The target was the inhibitor I9 domain-containing protein from Rhizoctonia solani.

Target sequence: MSESSTVPILRSPENTIPNQYLVMLKDHGDLASHLAWLQQRDSTLDGEPPKCKVIHQFEQVYKGYAAVLTKPVLEDLTKRDDVESIAEDSRPSW

Starting nanobody, numbered sequentially along its chain: QVQLQESGGGLVQPGGSLRLSCAASGDISSILILGWYRQSPGKQRELVATIFSSGGTNHVYSVKGRFTISRENAKNAWYLQMNSLKPEDTGVYYCHALLSNYEASWGQGTQVTVSS

Computed backbone of the complex, before any changes:
Amino acid sequence: MSESSTVPILRSPENTIPNQYLVMLKDHGDLASHLAWLQQRDSTLDGEPPKCKVIHQFEQVYKGYAAVLTKPVLEDLTKRDDVESIAEDSRPSW
Amino acid sequence: QVQLQESGGGLVQPGGSLRLSCAASGDISSILILGWYRQSPGKQRELVATIFSSGGTNHVYSVKGRFTISRENAKNAWYLQMNSLKPEDTGVYYCHALLSNYEASWGQGTQVTVSS
């Protein structure tokens, strides 16, 4: 089957950081190209200020990043072929 | 400030099973994500599976249905159950922790060899 399905957002039952997510790319994904896309997508029409903010990039270990994401951008991320997983960022609760 | 130690690797025939363990010490409460990675000879280290402090898990396509990441309740230990092993699963398996400050800790690695 093709990768036309959406990537589920792994929810945290508690201690979530509002609007903050961890995004992990597949091994074949290119983090730099992905983030360029993110910046373009976050730029709404008419040059409005970007509302998404990349907090940290993990390329050496996890190919991915932590970011504040708007709902429309988050929804588009769930459809991208280069995304392995998306999870709500949180304070650990082991 | 988290130390990780893998165990459970070994030699196994194709179709066999192994369970890897990752023991953690130090500031365990700071672990946000625990993951298993592997490195095959001549290749780069690759993600295998992750488990988040929230309990969510993810497995990469090549191991989905065969490998399962889990955590032992009330202990500082995480596991990778590996079933239906194939020669291409051969490699050094590493436990990795991403901490809540986004710093990382690696284990030393444990060898898994799948050969006929």

All structures and changes in binding described here were predicted by a computational model, not measured.

The first variant was F52->R, in the binder's CDR2, where the phenylalanine lay against L10, L22 and A87 of the target. This form of the binder was predicted to grip the target less tightly than the starting design. It could not be placed on the target reliably, so its contacts were unknown. A charged side chain probably suited this nonpolar patch poorly.

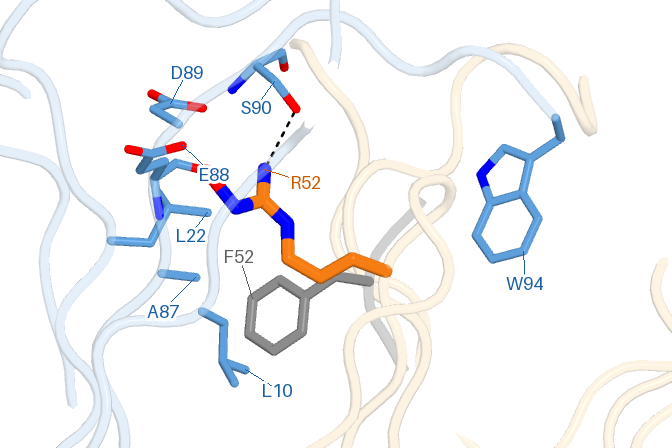
F52->R near target L10, L22 and A87, with the old side chain in gray, the new one in orange and target residues in blue. These views use one predicted model apiece and draw its polar contacts as dashes; only those that persist from model to model count as bonds in the text.

Next came L32->H/S53->T/L98->Y. In the binder, L32 of CDR1 touched the target's L22 and P92, S53 touched its P92 and W94, and L98 of CDR3 touched its F58 and Y62. The change decreased the predicted affinity. The model settled on no dependable arrangement of the complex. Replacing two leucines with more polar rings may have disturbed the fit, but no single swap could be blamed.

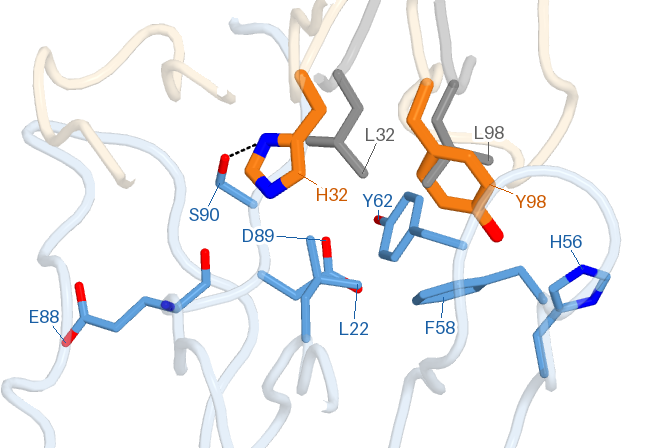
L32->H and L98->Y with target L22, F58, Y62 and D89.

S54->L replaced a CDR2 serine that rested on the target's S12. In the model, it appeared to leave the binder no better or worse at binding. The leucine reached target L10 as well as S12, and the binder shifted. Its L47 gained target Y62 and its F52 gained S85, while its I31 lost W94 and its L32 lost P92. The gains and losses may have cancelled.

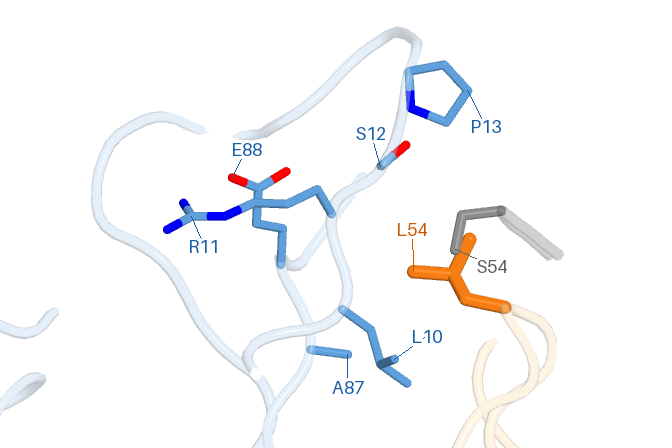
S54->L beside target L10, R11, S12 and P13.

S29->M changed a CDR1 residue that only grazed target P92. Set against the starting design, the predicted affinity came out about even. The methionine lay against target W94, but the binder's I33, Y37 and N58 lost packing with target Y62, V61 and E84, respectively, perhaps offsetting the new contact.

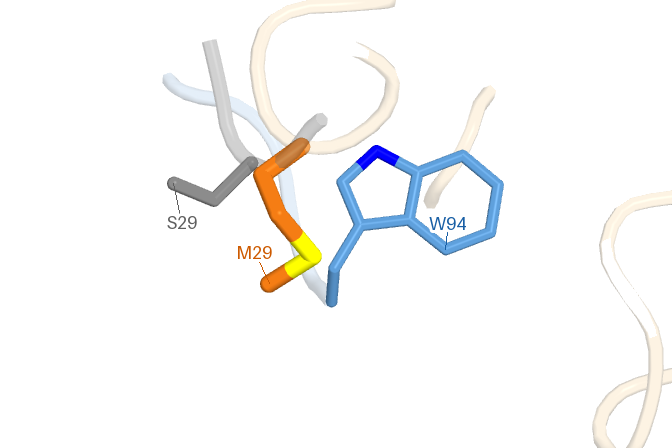
S29->M next to target W94.

L34->G removed a CDR1 side chain that had no consistent contact with the target. This form was predicted to grip more tightly and became the best design so far. The glycine itself only brushed target Y62 and W94. Elsewhere, binder I28 gained contact with W94, and the backbone of binder L47 hydrogen-bonded to target D27. The binder gave up I31's hydrogen bond to W94, L32's contact with P92 and N58's packing against E84. The benefit was probably indirect, with the missing bulk or added flexibility letting the loop settle differently.

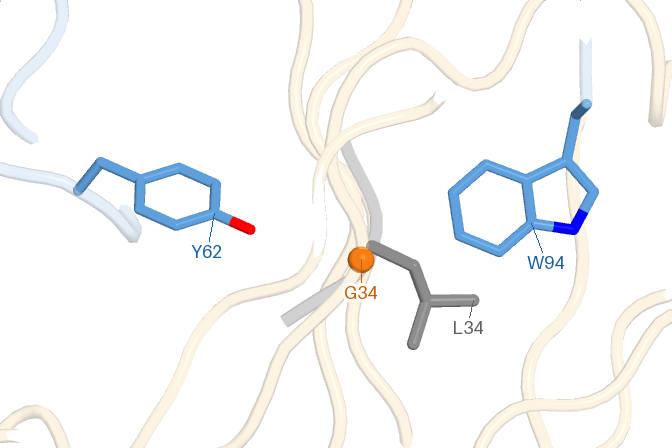
L34->G with target Y62 and W94.

On that background, S30->P/N58->R altered a serine that skimmed target P92 and a CDR2 asparagine that hydrogen-bonded to target E84 and touched S85. The change lowered the binder's predicted affinity. The proline sat against P92, but binder I28 lost W94. The arginine still touched S85, yet bonded to the backbone of E84 and formed no salt bridge with it. Either a stiffer CDR1 or the altered bond could have been responsible.

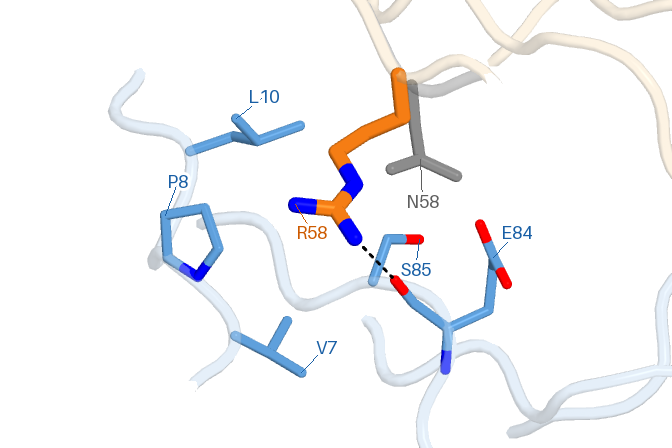
N58->R near target L10, E84 and S85.

S29->G/L32->K/H96->T involved CDR1 and CDR3. Binder S29 lay at the fringe of target P92, L32 touched target L22, and H96 sat against target V61 and Y62, hydrogen-bonding to the latter. In the model, the binder appeared far better at binding, and all three swaps were carried forward.

The lysine formed a salt bridge with target D89 and a hydrogen bond to the backbone of S90. The threonine kept the histidine's contacts and added a bond from its own backbone to Y62, while the glycine only brushed W94. Binder Y102 also gained target L22, and binder A104 gained Y62. Pairing a positive charge with D89 and fitting a smaller residue against Y62 were both plausible sources of the gain, though neither was tested alone.

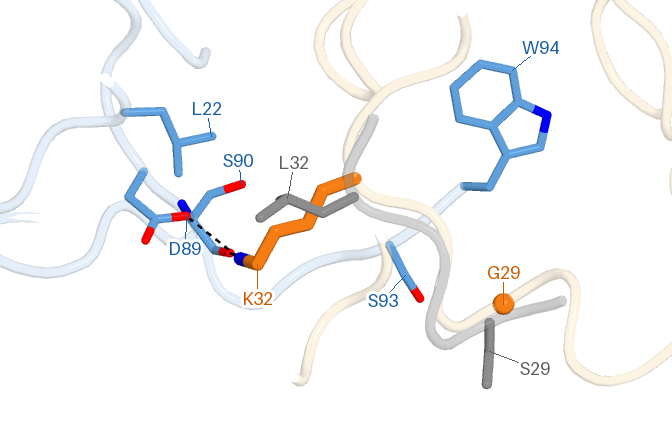
L32->K and S29->G with target L22, D89, S90 and W94.

In S53->Y/Y102->M, the serine had rested on target W94. The CDR3 tyrosine had hydrogen-bonded to target Q20 and D89 and lain against L22, H56, F58, A66 and D89. Against the best design so far, the predicted affinity came out far behind. The new Y53 bonded to target E14, N15 and S93 and touched S90, P92, S93 and W94. M102 kept only L22, H56 and F58, and binder A104 lost target Y62. Methionine has no hydroxyl to serve Q20 and D89, which may have outweighed the added contacts, although Y53's bulk could also have been a burden.

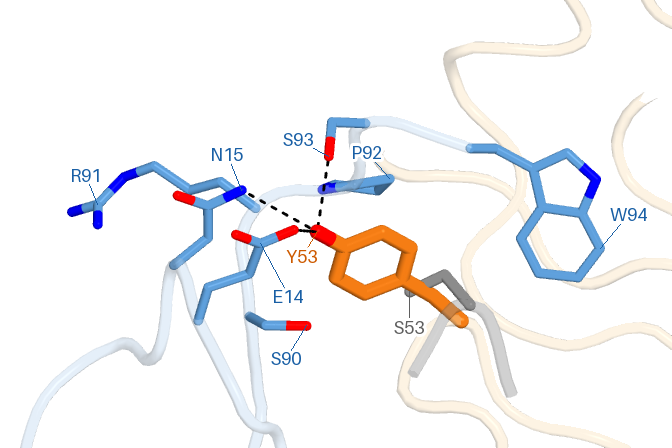
S53->Y among target E14, N15, S90, P92, S93 and W94.

F52->L returned to the phenylalanine that covered target L10, L22 and A87. This form was predicted to grip about as tightly as the best design so far. The leucine held L10 and A87 but not L22, and binder A104 lost target Y62. Taken with the arginine result, this suggested that the patch needed a hydrophobic partner but not necessarily a ring.

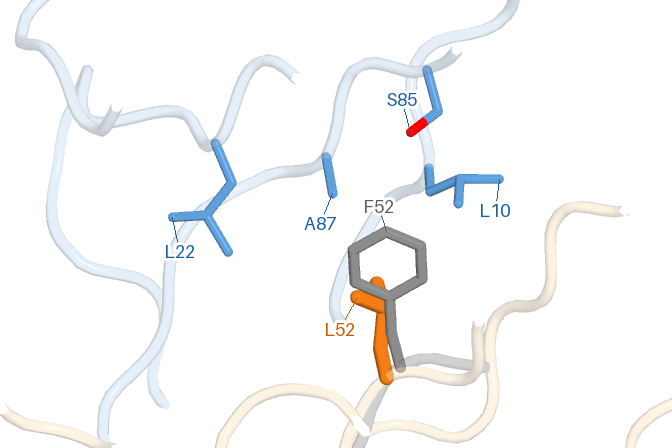
F52->L with target L10, L22 and A87.

S54->G removed the side chain that touched target S12. The change did not appreciably alter the predicted affinity. The glycine made only glancing contact with target R11, S12 and P13. Since leucine had also made little difference here, the position seemed to contribute little.

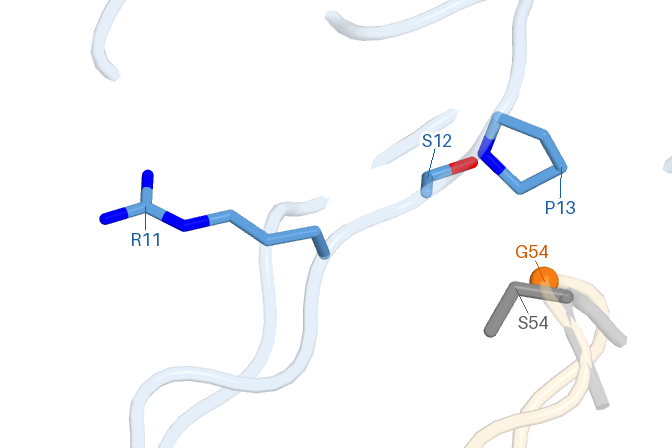
S54->G beside target R11, S12 and P13.

N58->Q lengthened the amide side chain that bonded to target E84 and touched S85. In the model, it appeared to leave the binder worse at binding. The glutamine kept S85 but lost the hydrogen bond. Binder Y37 and A104 also lost contact with target Y62, and F52 with L22. The extra methylene probably carried the amide out of position for E84.

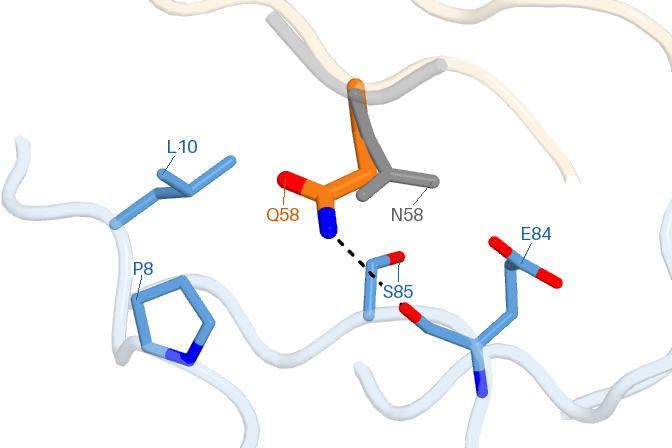
N58->Q near target E84 and S85.

G29->S/I33->L restored the serine where glycine had grazed target W94, and replaced an isoleucine that touched target L22, M24 and Y62. The predicted affinity came out level with the best design so far. The serine skimmed P92, S93 and W94, while the leucine kept only Y62. The contacts did not explain why losing L22 and M24 cost so little. The result did hint that G29 had not driven the earlier large gain.

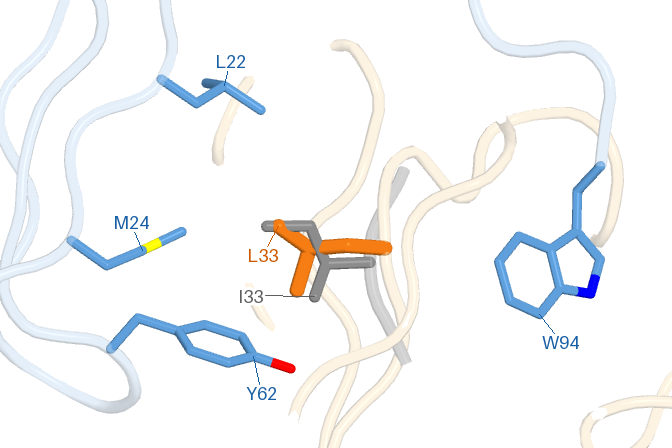
I33->L with target L22, M24 and Y62.

S53->A/A104->S removed a hydroxyl from a residue touching target W94 and added one to a CDR3 residue touching target V61 and Y62. This form was predicted to grip more tightly and became the best design so far. A53 stayed against W94, S104 kept only V61, and the backbone of binder G35 gained a hydrogen bond to target Y62. That bond may have helped, as may a less polar neighbor for the tryptophan, but the two swaps were not separated.

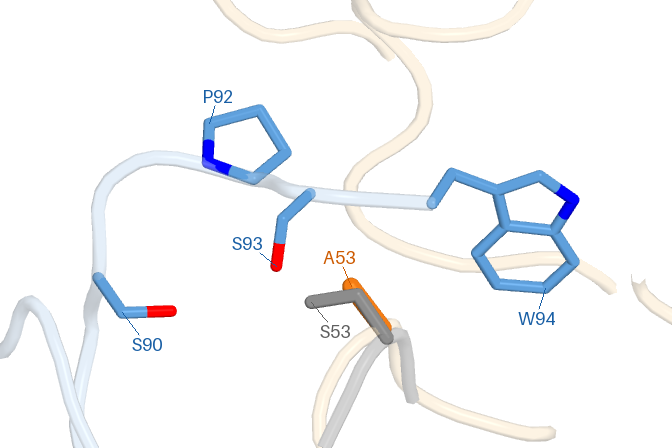
S53->A near target P92, S93 and W94.

I28->V/N58->H shortened an isoleucine lying on target W94 and replaced the asparagine that engaged target E84 and S85. The change left the predicted affinity essentially unaltered. The valine made only faint contact with W94. The histidine bonded to both the side chain and the backbone of E84 and sat against E84 and S85, apparently filling the asparagine's role.

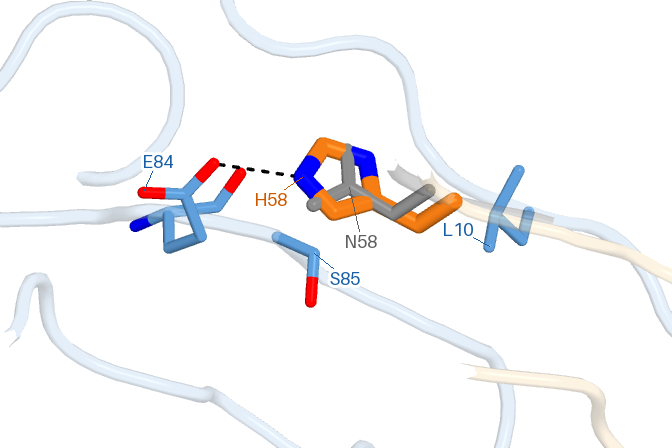
N58->H with target L10, E84 and S85.

S54->G/N58->H combined removal of the serine on target S12 with the same replacement of the asparagine at target E84 and S85. In the model, the binder appeared neither better nor worse at binding. The glycine just reached target P13, the histidine bonded to E84 as before, and binder R71 gained a hydrogen bond to the backbone of target W94. Histidine again looked like a workable substitute, probably because it preserved the bond to the E84 side chain.

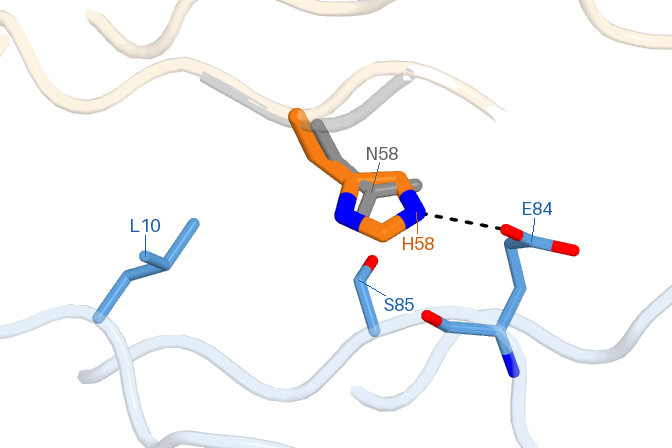
N58->H beside target E84 and S85.

In G29->S/N58->A/S104->H, the glycine had brushed target P92 and W94, the asparagine had bonded to E84 and touched S85, and the serine had touched V61. The predicted affinity fell far behind that of the best design so far. S29 remained peripheral, and A58 lost the E84 bond, only grazing target L10 and S85. H104 contacted target F58, Q60 and V61, and binder L47 gained Y62. However, hydrogen bonds disappeared between binder Y37 and target V61, L47 and D27, and T96 and Y62. The lost E84 bond and crowding of the V61 loop by histidine may both have contributed.

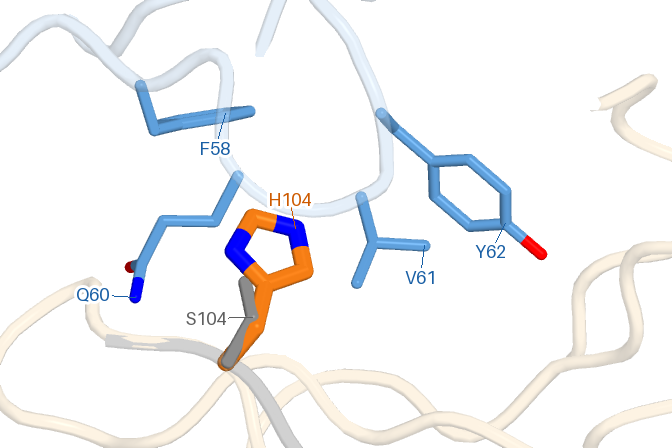
S104->H against target F58, Q60, V61 and Y62.

F52->L/A53->S/S54->G changed consecutive CDR2 residues. The phenylalanine had touched target L10, L22 and A87, the alanine W94, and the serine S12. This form was predicted to hold the target about as tightly as the best design so far. L52 kept L10 and A87, S53 kept W94, and G54 lay at the edge of P13. Restoring serine had no evident cost in this combination, which weakened the case for A53 as the source of the earlier gain.

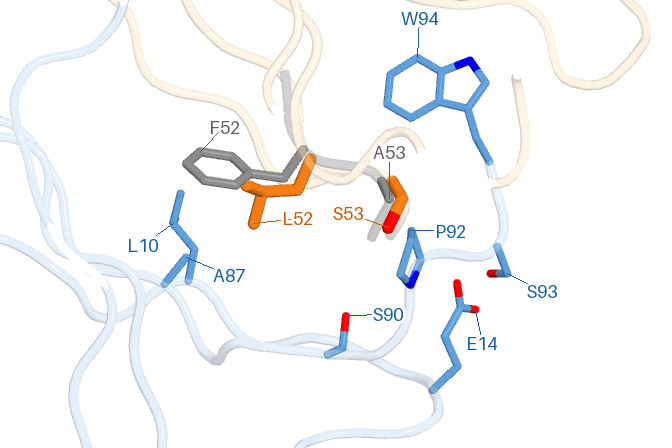
F52->L and A53->S with target L10, A87, P92 and W94.

The best design overall carried S29->G/L32->K/L34->G/S53->A/H96->T/A104->S. It was predicted to bind far better than the starting nanobody, with a confidently modelled interface.

Final sequence: QVQLQESGGGLVQPGGSLRLSCAASGDIGSIKIGGWYRQSPGKQRELVATIFASGGTNHVYSVKGRFTISRENAKNAWYLQMNSLKPEDTGVYYCTALLSNYESSWGQGTQVTVSS

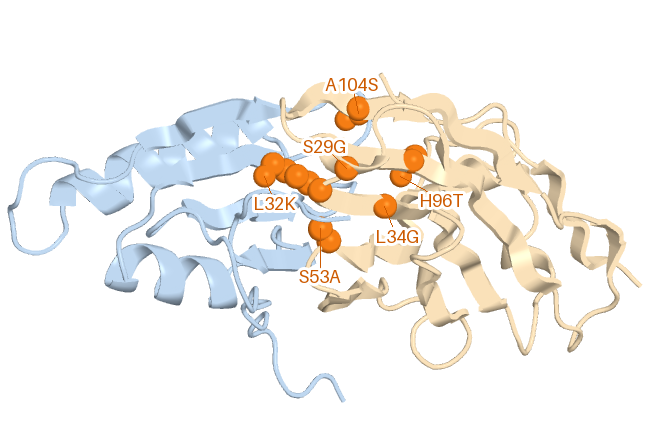
The final complex, with the target in pale blue, the binder in pale orange and the side chains that differ from the start as orange spheres.

The predictions favored a close fit around the target's V61 and Y62, supplied by binder Y37, T96, L98 and W106 and by backbone hydrogen bonds from G35, T96 and A97. Small residues at binder positions 34, 96 and 104 accompanied the gains. Target D89 was best served by lysine at binder position 32 and by Y102, which also bonded to Q20 and covered L22, H56, F58 and A66. The target's L10, L22 and A87 called for a hydrophobic residue at position 52, either phenylalanine or leucine. Target E84 favored asparagine or histidine at position 58, able to bond to its side chain. Target W94 was surrounded by binder I28, I31, A53, R71 and W78, with alanine or serine acceptable at position 53, while positions 29 and 54 were tolerant.

The model disfavored arginine at binder position 52 and every variant that gave up position 58's bond to the E84 side chain. Combinations that removed Y102 or put histidine at position 104 fared especially poorly, even though they made new contacts.